Q: The target is the flagellar export chaperone FlgN from Lachnospira multipara: MENYLEILKDSLIKKIRILEEIVKIDDEQTTLFSTDKDNEDRIRETFDRKSALIDEINRMDAGFESVFEKVKEQLDNRKDEYKKEIKEMQELIKRITDLSMHIEAQEKRNKSLVNGNLSSMRKELSNAKRSTSLAKQYYSTMNKIANVDPQFMDSKR

The starting binder is a nanobody, numbered sequentially: EVQLVESGGGLVQPGGSLRLSCAASGRLDNVLLMGWFRQAPGKGRELVASIFVFGDSTYYPDSVEGRFTISRDNAKRMVYLQMNSLRAEDTAVYYCAALVWTRSRGWSWYWGQGTQVTVSS

Predicted starting complex, target first:
């Protein structure tokens, strides 16, 4: 008999690893956005890495529906039989929730830093191309996050 | 889809108590977590309590641990937040929330409209 709770648990663990990497990238971005304007290539690299991680979440979620329905059937009126597995899953979900809230706060802070940089660049005459490139990278990545997990974007629709 | 309606907010003195209620309706078979968030003016939304629907596992941040208690009544489709020893910093809009799975969005939070809690003398 397939253990669908174990399959779900494994997918939650993978999502945690991805979210932990996004936390690291967002911390790096906070530093890059707060310092010297000469880090455009490094900033682009961070957006590319974050975009790849978001794409990985999308691939995982696309195959998840049938596993979830089987987990629901496995748990229906049998939750006492799987008490250890349920507790492990609750801890993983709690971790994901904590990470998602942390990332949301990081994204809001980073969005403010980027918007401040764009305002400063507009006041300077010669940097329109760089300002446009940074805005394109930032808003493209933000749109991907909003489409995958609205929690990162403060629940606005 | 799940629908959540909060009630029980109001004005209360420091040290007082308040019980928030959340009526859940619509589709509930895809819900894994019920909880309460709060949002003070100018602040981000903060999880203050959650309960897993398949057990009694709960979560509270340090700021409310020992003062707030989440509970469920499955027969009435109700979730409650008992708030004791209230402080001025607990002033916020409180939202009932459900963590659900859907094909189009994966795991995502759904929120109610919110109920205002104001703690002042």
């Amino acid at each position: 008999m397939e253990n669908y709770l174990e399959i779900l648990k494994d997918s939650l663990i993978k999502k945690i690893r991805i979210l932990e990497e996004i936390v690291k990238i967002d911390d790096e971005q906070t530093t890059l956005f707060s310092t010297d304007k000469d880090n455009e290539d490094r900033i682009r690299e961070t957006f590319d890495r974050k975009s790849a991680l978001i794409d990985e979440i999308n691939r995982m979620d696309a195959g998840f529906e049938s596993v979830f329905e089987k987990v629901k059937e496995q748990l229906d009126n049998r939750k006492d039989e799987y008490k250890k597995e349920i507790k492990e899953m609750q801890e993983l979900i709690k971790r994901i929730t904590d990470l998602s809230m942390h990332i949301e706060a990081q994204e809001k802070r980073n969005k403010s830093l980027v918007n401040g940089n764009l305002s400063s660049m507009r006041k300077e005459l010669s940097n329109a191309k760089r300002s446009t490139s940074l805005a394109k990278q930032y808003y493209s990545t933000m749109n991907k996050i909003a489409n995958v997990d609205p929690q990162f974007m403060d629940s606005k629709r | 889809e799940v629908q959540l309606v909060e009630s029980g907010g109001g004005l209360v003195q420091p040290g007082g108590s308040l019980r928030l209620s959340c009526a859940a309706s619509g589709r509930l078979d895809n819900v894994l977590l019920m909880g309460w968030f709060r949002q003070a003016p100018g602040k981000g939304r903060e999880l203050v309590a959650s309960i897993f629907v398949f057990g009694d596992s709960t979560y509270y941040p340090d700021s409310v641990e020992g003062r707030f208690t989440i509970s469920r009544d499955n027969a009435k489709r109700m979730v409650y937040l008992q708030m004791n020893s209230l402080r001025a910093e607990d002033t916020a809009v409180y939202y009932c929330a459900a963590l659900v799975w859907t094909r189009s969005r994966g795991w995502s939070w759904y929120w109610g409209q919110g109920t205002q809690v104001t703690v002042s003398s």

A: All structures and binding outcomes here are computed, not measured.

Q: Would R105Y with G106Q, both in CDR3, strengthen the binder's grip?

A: No, the predicted grip weakens. Binder Arg105 lies against target Pro150, near the like-charged Arg157, while Gly106 grazes target Asp61. The candidate has no reliable pose, so the contacts cannot explain the loss.

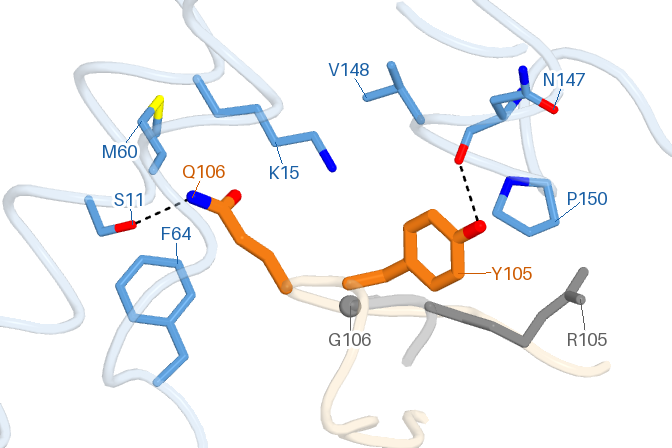
R105Y and G106Q near target Lys15, Phe64 and Pro150, with old side chains gray, new ones orange and target residues blue. Throughout, dashed lines are the polar contacts of just the one model drawn; some don't hold up in repeat predictions, and the text doesn't count them.

Q: Is F52Y in CDR2, together with R105K, favourable or unfavourable?

A: Unfavourable in the prediction, again without a dependable pose. Binder Phe52 rests on target Ile86 and Met89, where an added hydroxyl may be unwelcome. Lysine keeps the charge at 105 but changes its shape, so either mutation could be responsible.

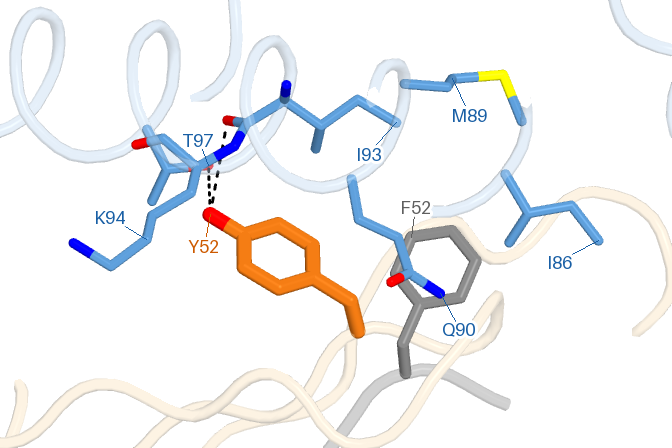
F52Y near target Ile86, Met89, Gln90 and Ile93.

Q: Does F52N alone bind more tightly or more loosely than the working design?

A: More loosely, as modelled. Its pose is uncertain, but a small polar amide is plausibly a poor substitute for a ring covering the greasy target residues Ile86 and Met89.

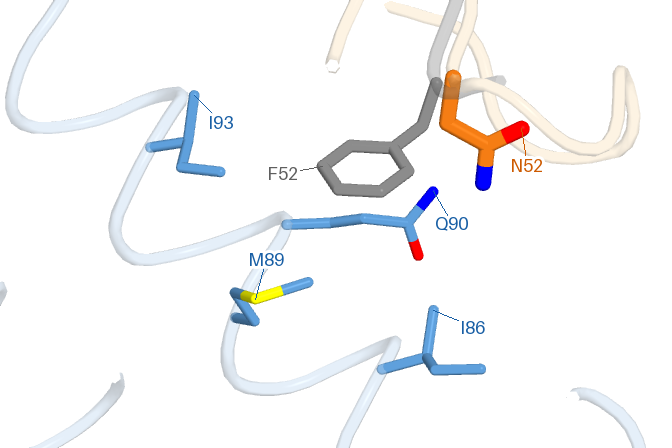
F52N, laid onto the earlier design's pose, near target Ile86 and Met89.

Q: Would L32E in CDR1, combined with F52Y, improve binding?

A: No, binding is predicted to weaken, and no trustworthy pose emerges. Binder Leu32 normally touches target Phe68. Both mutations add polarity at hydrophobic contacts, which may be costly, though their effects cannot be separated. The starting sequence remains the working design.

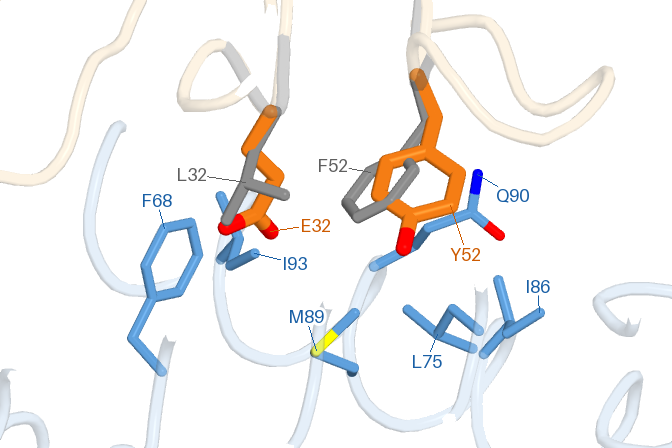
L32E and F52Y, laid onto the earlier design's pose, near target Phe68, Ile86 and Met89.

Q: How do F54Y in CDR2 and L99F in CDR3 together affect binding?

A: Very favourably, by prediction, and this becomes the working design. Binder Phe54 touches target Leu75, whereas tyrosine also reaches Val71 and Lys72. At binder position 99, phenylalanine extends the contact with target Ile93 to Leu12 and Ile96. Binder Leu32 also moves from target Phe68 to Leu8. Broader coverage of the helices probably helps, though neither mutation can take sole credit.

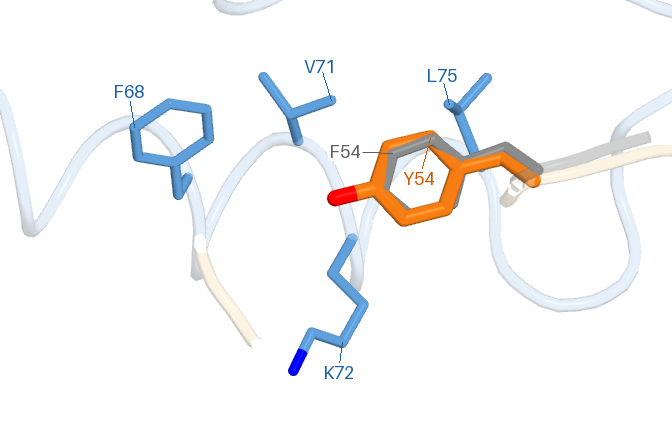
F54Y near target Val71, Lys72 and Leu75, with the old binder laid onto the new pose.

Q: Is binding tighter or looser with W107V in CDR3?

A: Looser, in the model. Binder Trp107 spans target Leu8, Ser11, Leu12 and Phe68, and hydrogen-bonds to Ser11. Valine keeps a backbone hydrogen bond to target Lys15 and touches Phe64, but loses those other contacts as the pose shifts. It seems too small for this broad surface.

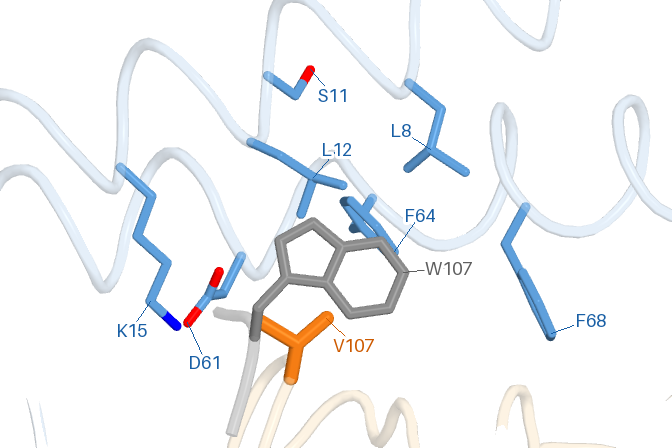
W107V near target Leu8, Ser11, Leu12, Lys15 and Phe68.

Q: Would R103G with S108Q, both in CDR3, strengthen the grip?

A: No, predicted binding stays roughly where it was. Glycine gives up binder Arg103's hydrogen bond to the backbone of target Ala62. Glutamine settles against target Asp149 and Pro150, where serine only brushes Asp149. The changes may offset each other, and neither is kept.

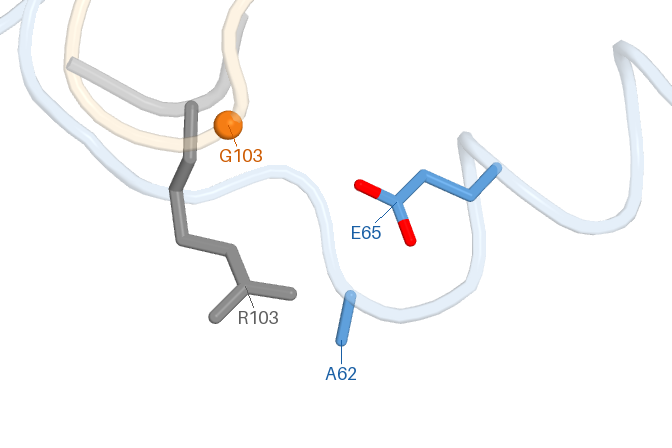
R103G near target Ala62 and Glu65.

Q: Is F52Y with the CDR3 mutation W101I favourable or unfavourable?

A: Strongly unfavourable, as computed. Binder Trp101 covers target Met60, Phe64, Glu65 and Phe68, while isoleucine retains only the phenylalanines. Binder Tyr52 trades target Gln90 for Leu75, and the pose shifts. Lost coverage may matter, but F52Y also appears in earlier weakened candidates, so the blame is unclear.

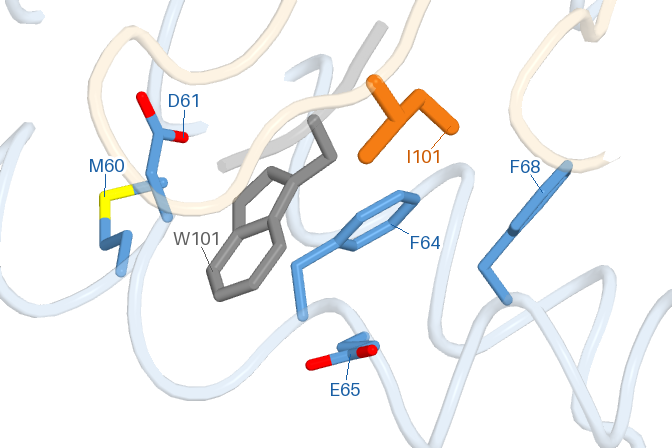
W101I near target Met60, Phe64, Glu65 and Phe68.

Q: Do N30M and L32W in CDR1 tighten or loosen binding?

A: They are predicted to loosen it. Binder Met30 adds target Glu65 to asparagine's contact with Phe68. Binder Trp32 keeps leucine's partners, target Leu8 and Ile93, and adds Phe68, Val71, Leu75 and Met89. However, binder Phe52 loses target Met89, and binder Ser57 loses its backbone hydrogen bond to target Gln90. The added bulk may displace CDR2.

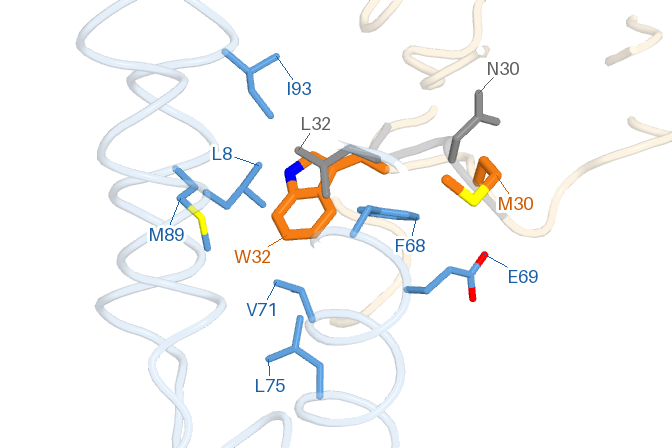
N30M and L32W near target Leu8, Phe68, Met89 and Ile93.

Q: Would W109L in CDR3 strengthen binding?

A: No, it weakens the modelled grip. Binder Trp109 hydrogen-bonds to target Thr97. Leucine still touches that threonine, but its side chain has no hydrogen-bond donor, which probably contributes to the loss.

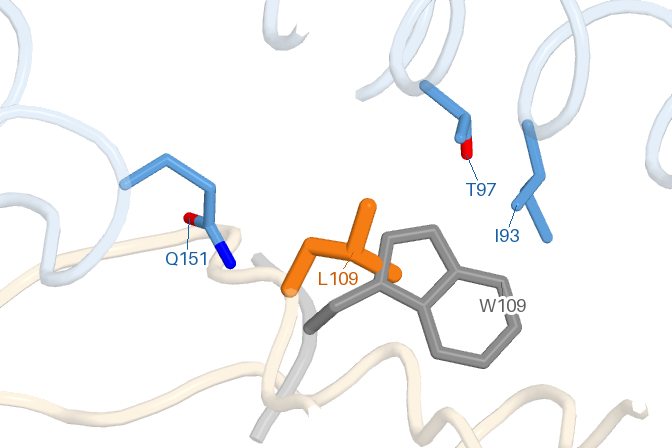
W109L near target Ile93, Thr97 and Gln151.

Q: Is S57V in CDR2 favourable or unfavourable?

A: Favourable in the prediction, so it joins the working design. Binder Ser57 hydrogen-bonds to target Gln90 through both side chain and backbone. Valine keeps the backbone bond and nestles against target Lys83, Ile86 and Lys87. Lysine's long carbon stem offers nonpolar surface, so this packing plausibly outweighs the lost hydroxyl. The pose also shifts, returning binder Leu32 to target Phe68.

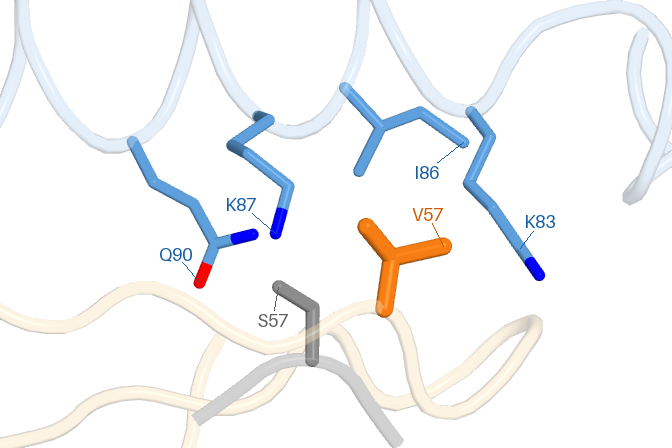
S57V near target Lys83, Ile86, Lys87 and Gln90.

Q: Does W101L bind more tightly or more loosely?

A: Neither; it is expected to bind about as well, and is not kept. In the current pose, binder Trp101 leans on target Glu65. Leucine preserves that contact and adds Phe64, suggesting that tryptophan is dispensable here.

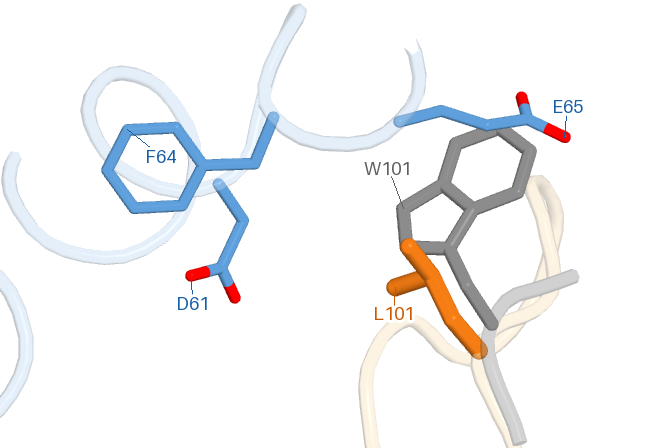
W101L near target Asp61, Phe64 and Glu65.

Q: Would N30I with Y54W strengthen the grip?

A: No, the prediction hardly moves. Binder Ile30 meets target Glu65 and Phe68, where asparagine has only glancing contacts. Binder Trp54 keeps target Phe68 and Lys72, adds Leu8, Val71 and Leu75, and forms a backbone hydrogen bond to Lys79. But the pose shifts, and binder Leu32 and Leu33 lose contacts, perhaps cancelling the gains. The working design stays.

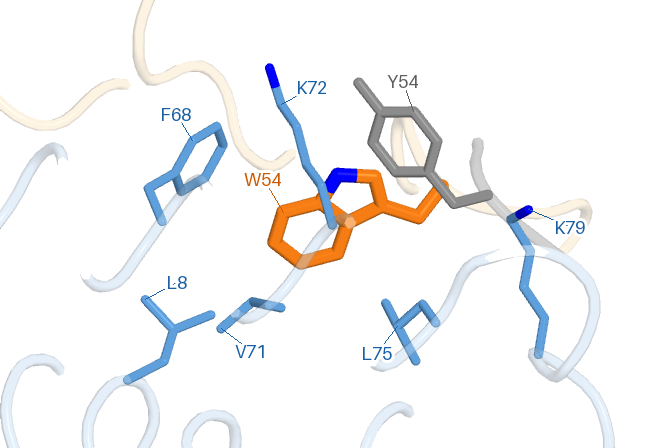
Y54W near target Phe68, Val71, Lys72, Leu75 and Lys79.

Q: Is G55P in CDR2, with S108G, favourable or unfavourable?

A: Neither; it looks neutral in the model and is set aside. Binder Gly55 only skims target Lys79, while proline contacts Leu75, Lys79 and Ile86. Glycine at binder position 108 gives up a faint touch on target Pro150. The pose shifts, and the contacts do not show why the extra packing brings no benefit.

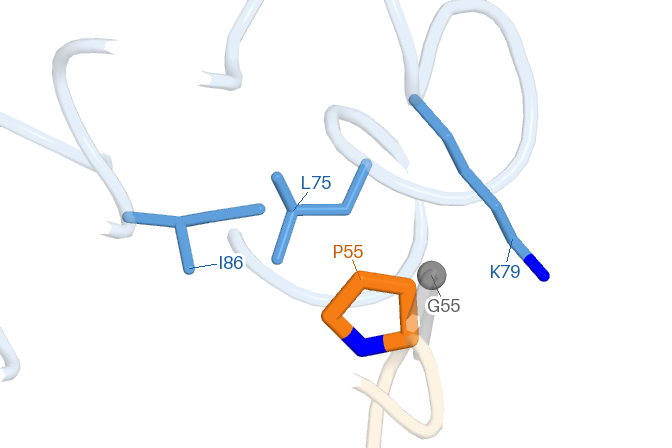
G55P near target Leu75, Lys79 and Ile86.

Q: Do G55A and W101Y together bind more tightly or more loosely?

A: More tightly, by prediction, and both are carried forward. Alanine's methyl group gives binder position 55 a firmer contact with target Lys79. Binder Tyr101 keeps tryptophan's contact with target Glu65, adds Asp61, and hydrogen-bonds to the backbone of Asp61 and Ala62. Those bonds, which leucine's side chain cannot make, are a plausible source of the gain, but neither mutation is tested alone.

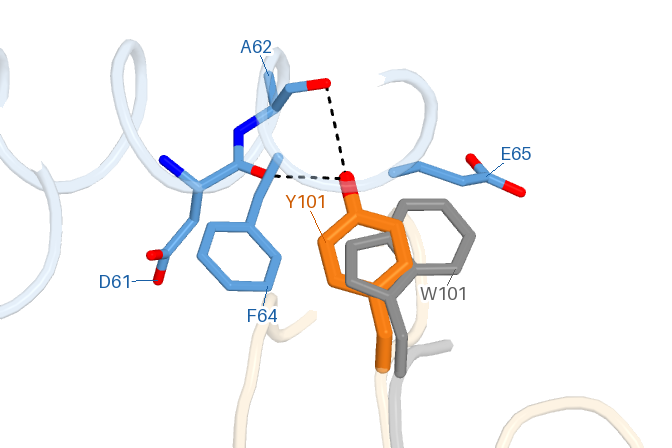
W101Y near target Asp61, Ala62, Phe64 and Glu65.

Q: Would S50Y in CDR2, with W107V, strengthen binding?

A: No, predicted binding is far weaker. Binder Tyr50 retains serine's hydrogen bond to target Gln90 and also lies against it. Binder Val107 abandons tryptophan's partners, target Phe64 and Phe68, for Leu12 and Lys15. The pose shifts, and binder Ala55 loses target Lys79. W107V is unfavourable alone in the earlier prediction, so it probably contributes, though S50Y may add to the damage.

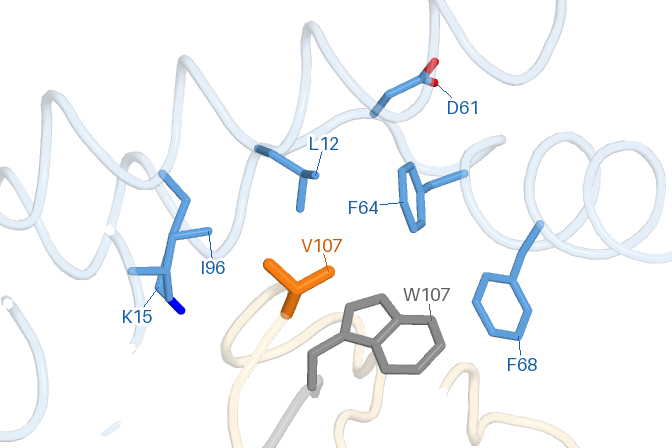
W107V near target Leu12, Lys15, Phe64 and Phe68.

Q: Which design is best overall?

A: The one carrying F54Y, G55A, S57V, L99F and W101Y. It is predicted to bind far better than the start, with a confidently modelled interface.

Its sequence is: EVQLVESGGGLVQPGGSLRLSCAASGRLDNVLLMGWFRQAPGKGRELVASIFVYADVTYYPDSVEGRFTISRDNAKRMVYLQMNSLRAEDTAVYYCAAFVYTRSRGWSWYWGQGTQVTVSS

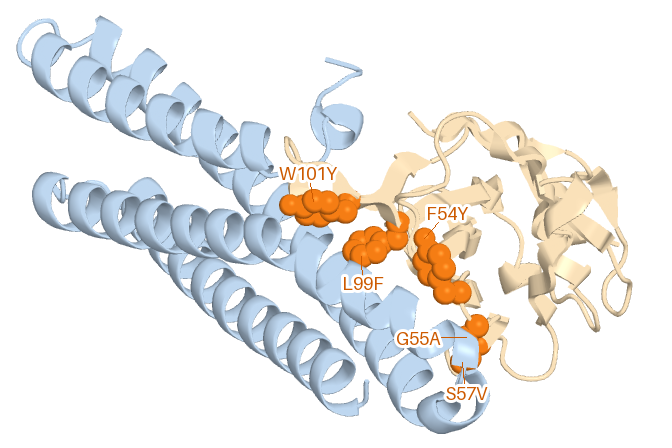
The whole final complex, with the target pale blue, the binder pale orange and side chains that differ from the start as orange spheres.

Q: What does this target want from a binder?

A: The predictions favour aromatic and nonpolar side chains spread across its helices. Binder Trp107 covers target Phe64 and Phe68, with binder Leu32 and Tyr54 also meeting Phe68. Binder Phe52 sits on target Leu75, Ile86 and Met89, and binder Phe99 on target Ile93. Small nonpolar residues suit binder positions 55 and 57, with alanine against target Lys79 and valine against Lys83, Ile86 and Lys87.

They also favour rings that can donate hydrogen bonds: binder Trp109 to target Thr97, and binder Tyr101 to the target backbone at Asp61 and Ala62. Support for positions 54, 55, 99 and 101 comes from paired mutations, so it is less certain.

The predictions argue against shrinking binder Trp107 or Trp109, making position 52 more polar, or enlarging positions 30 and 32 together. Extra contacts at one position may gain nothing when neighbouring residues lose theirs.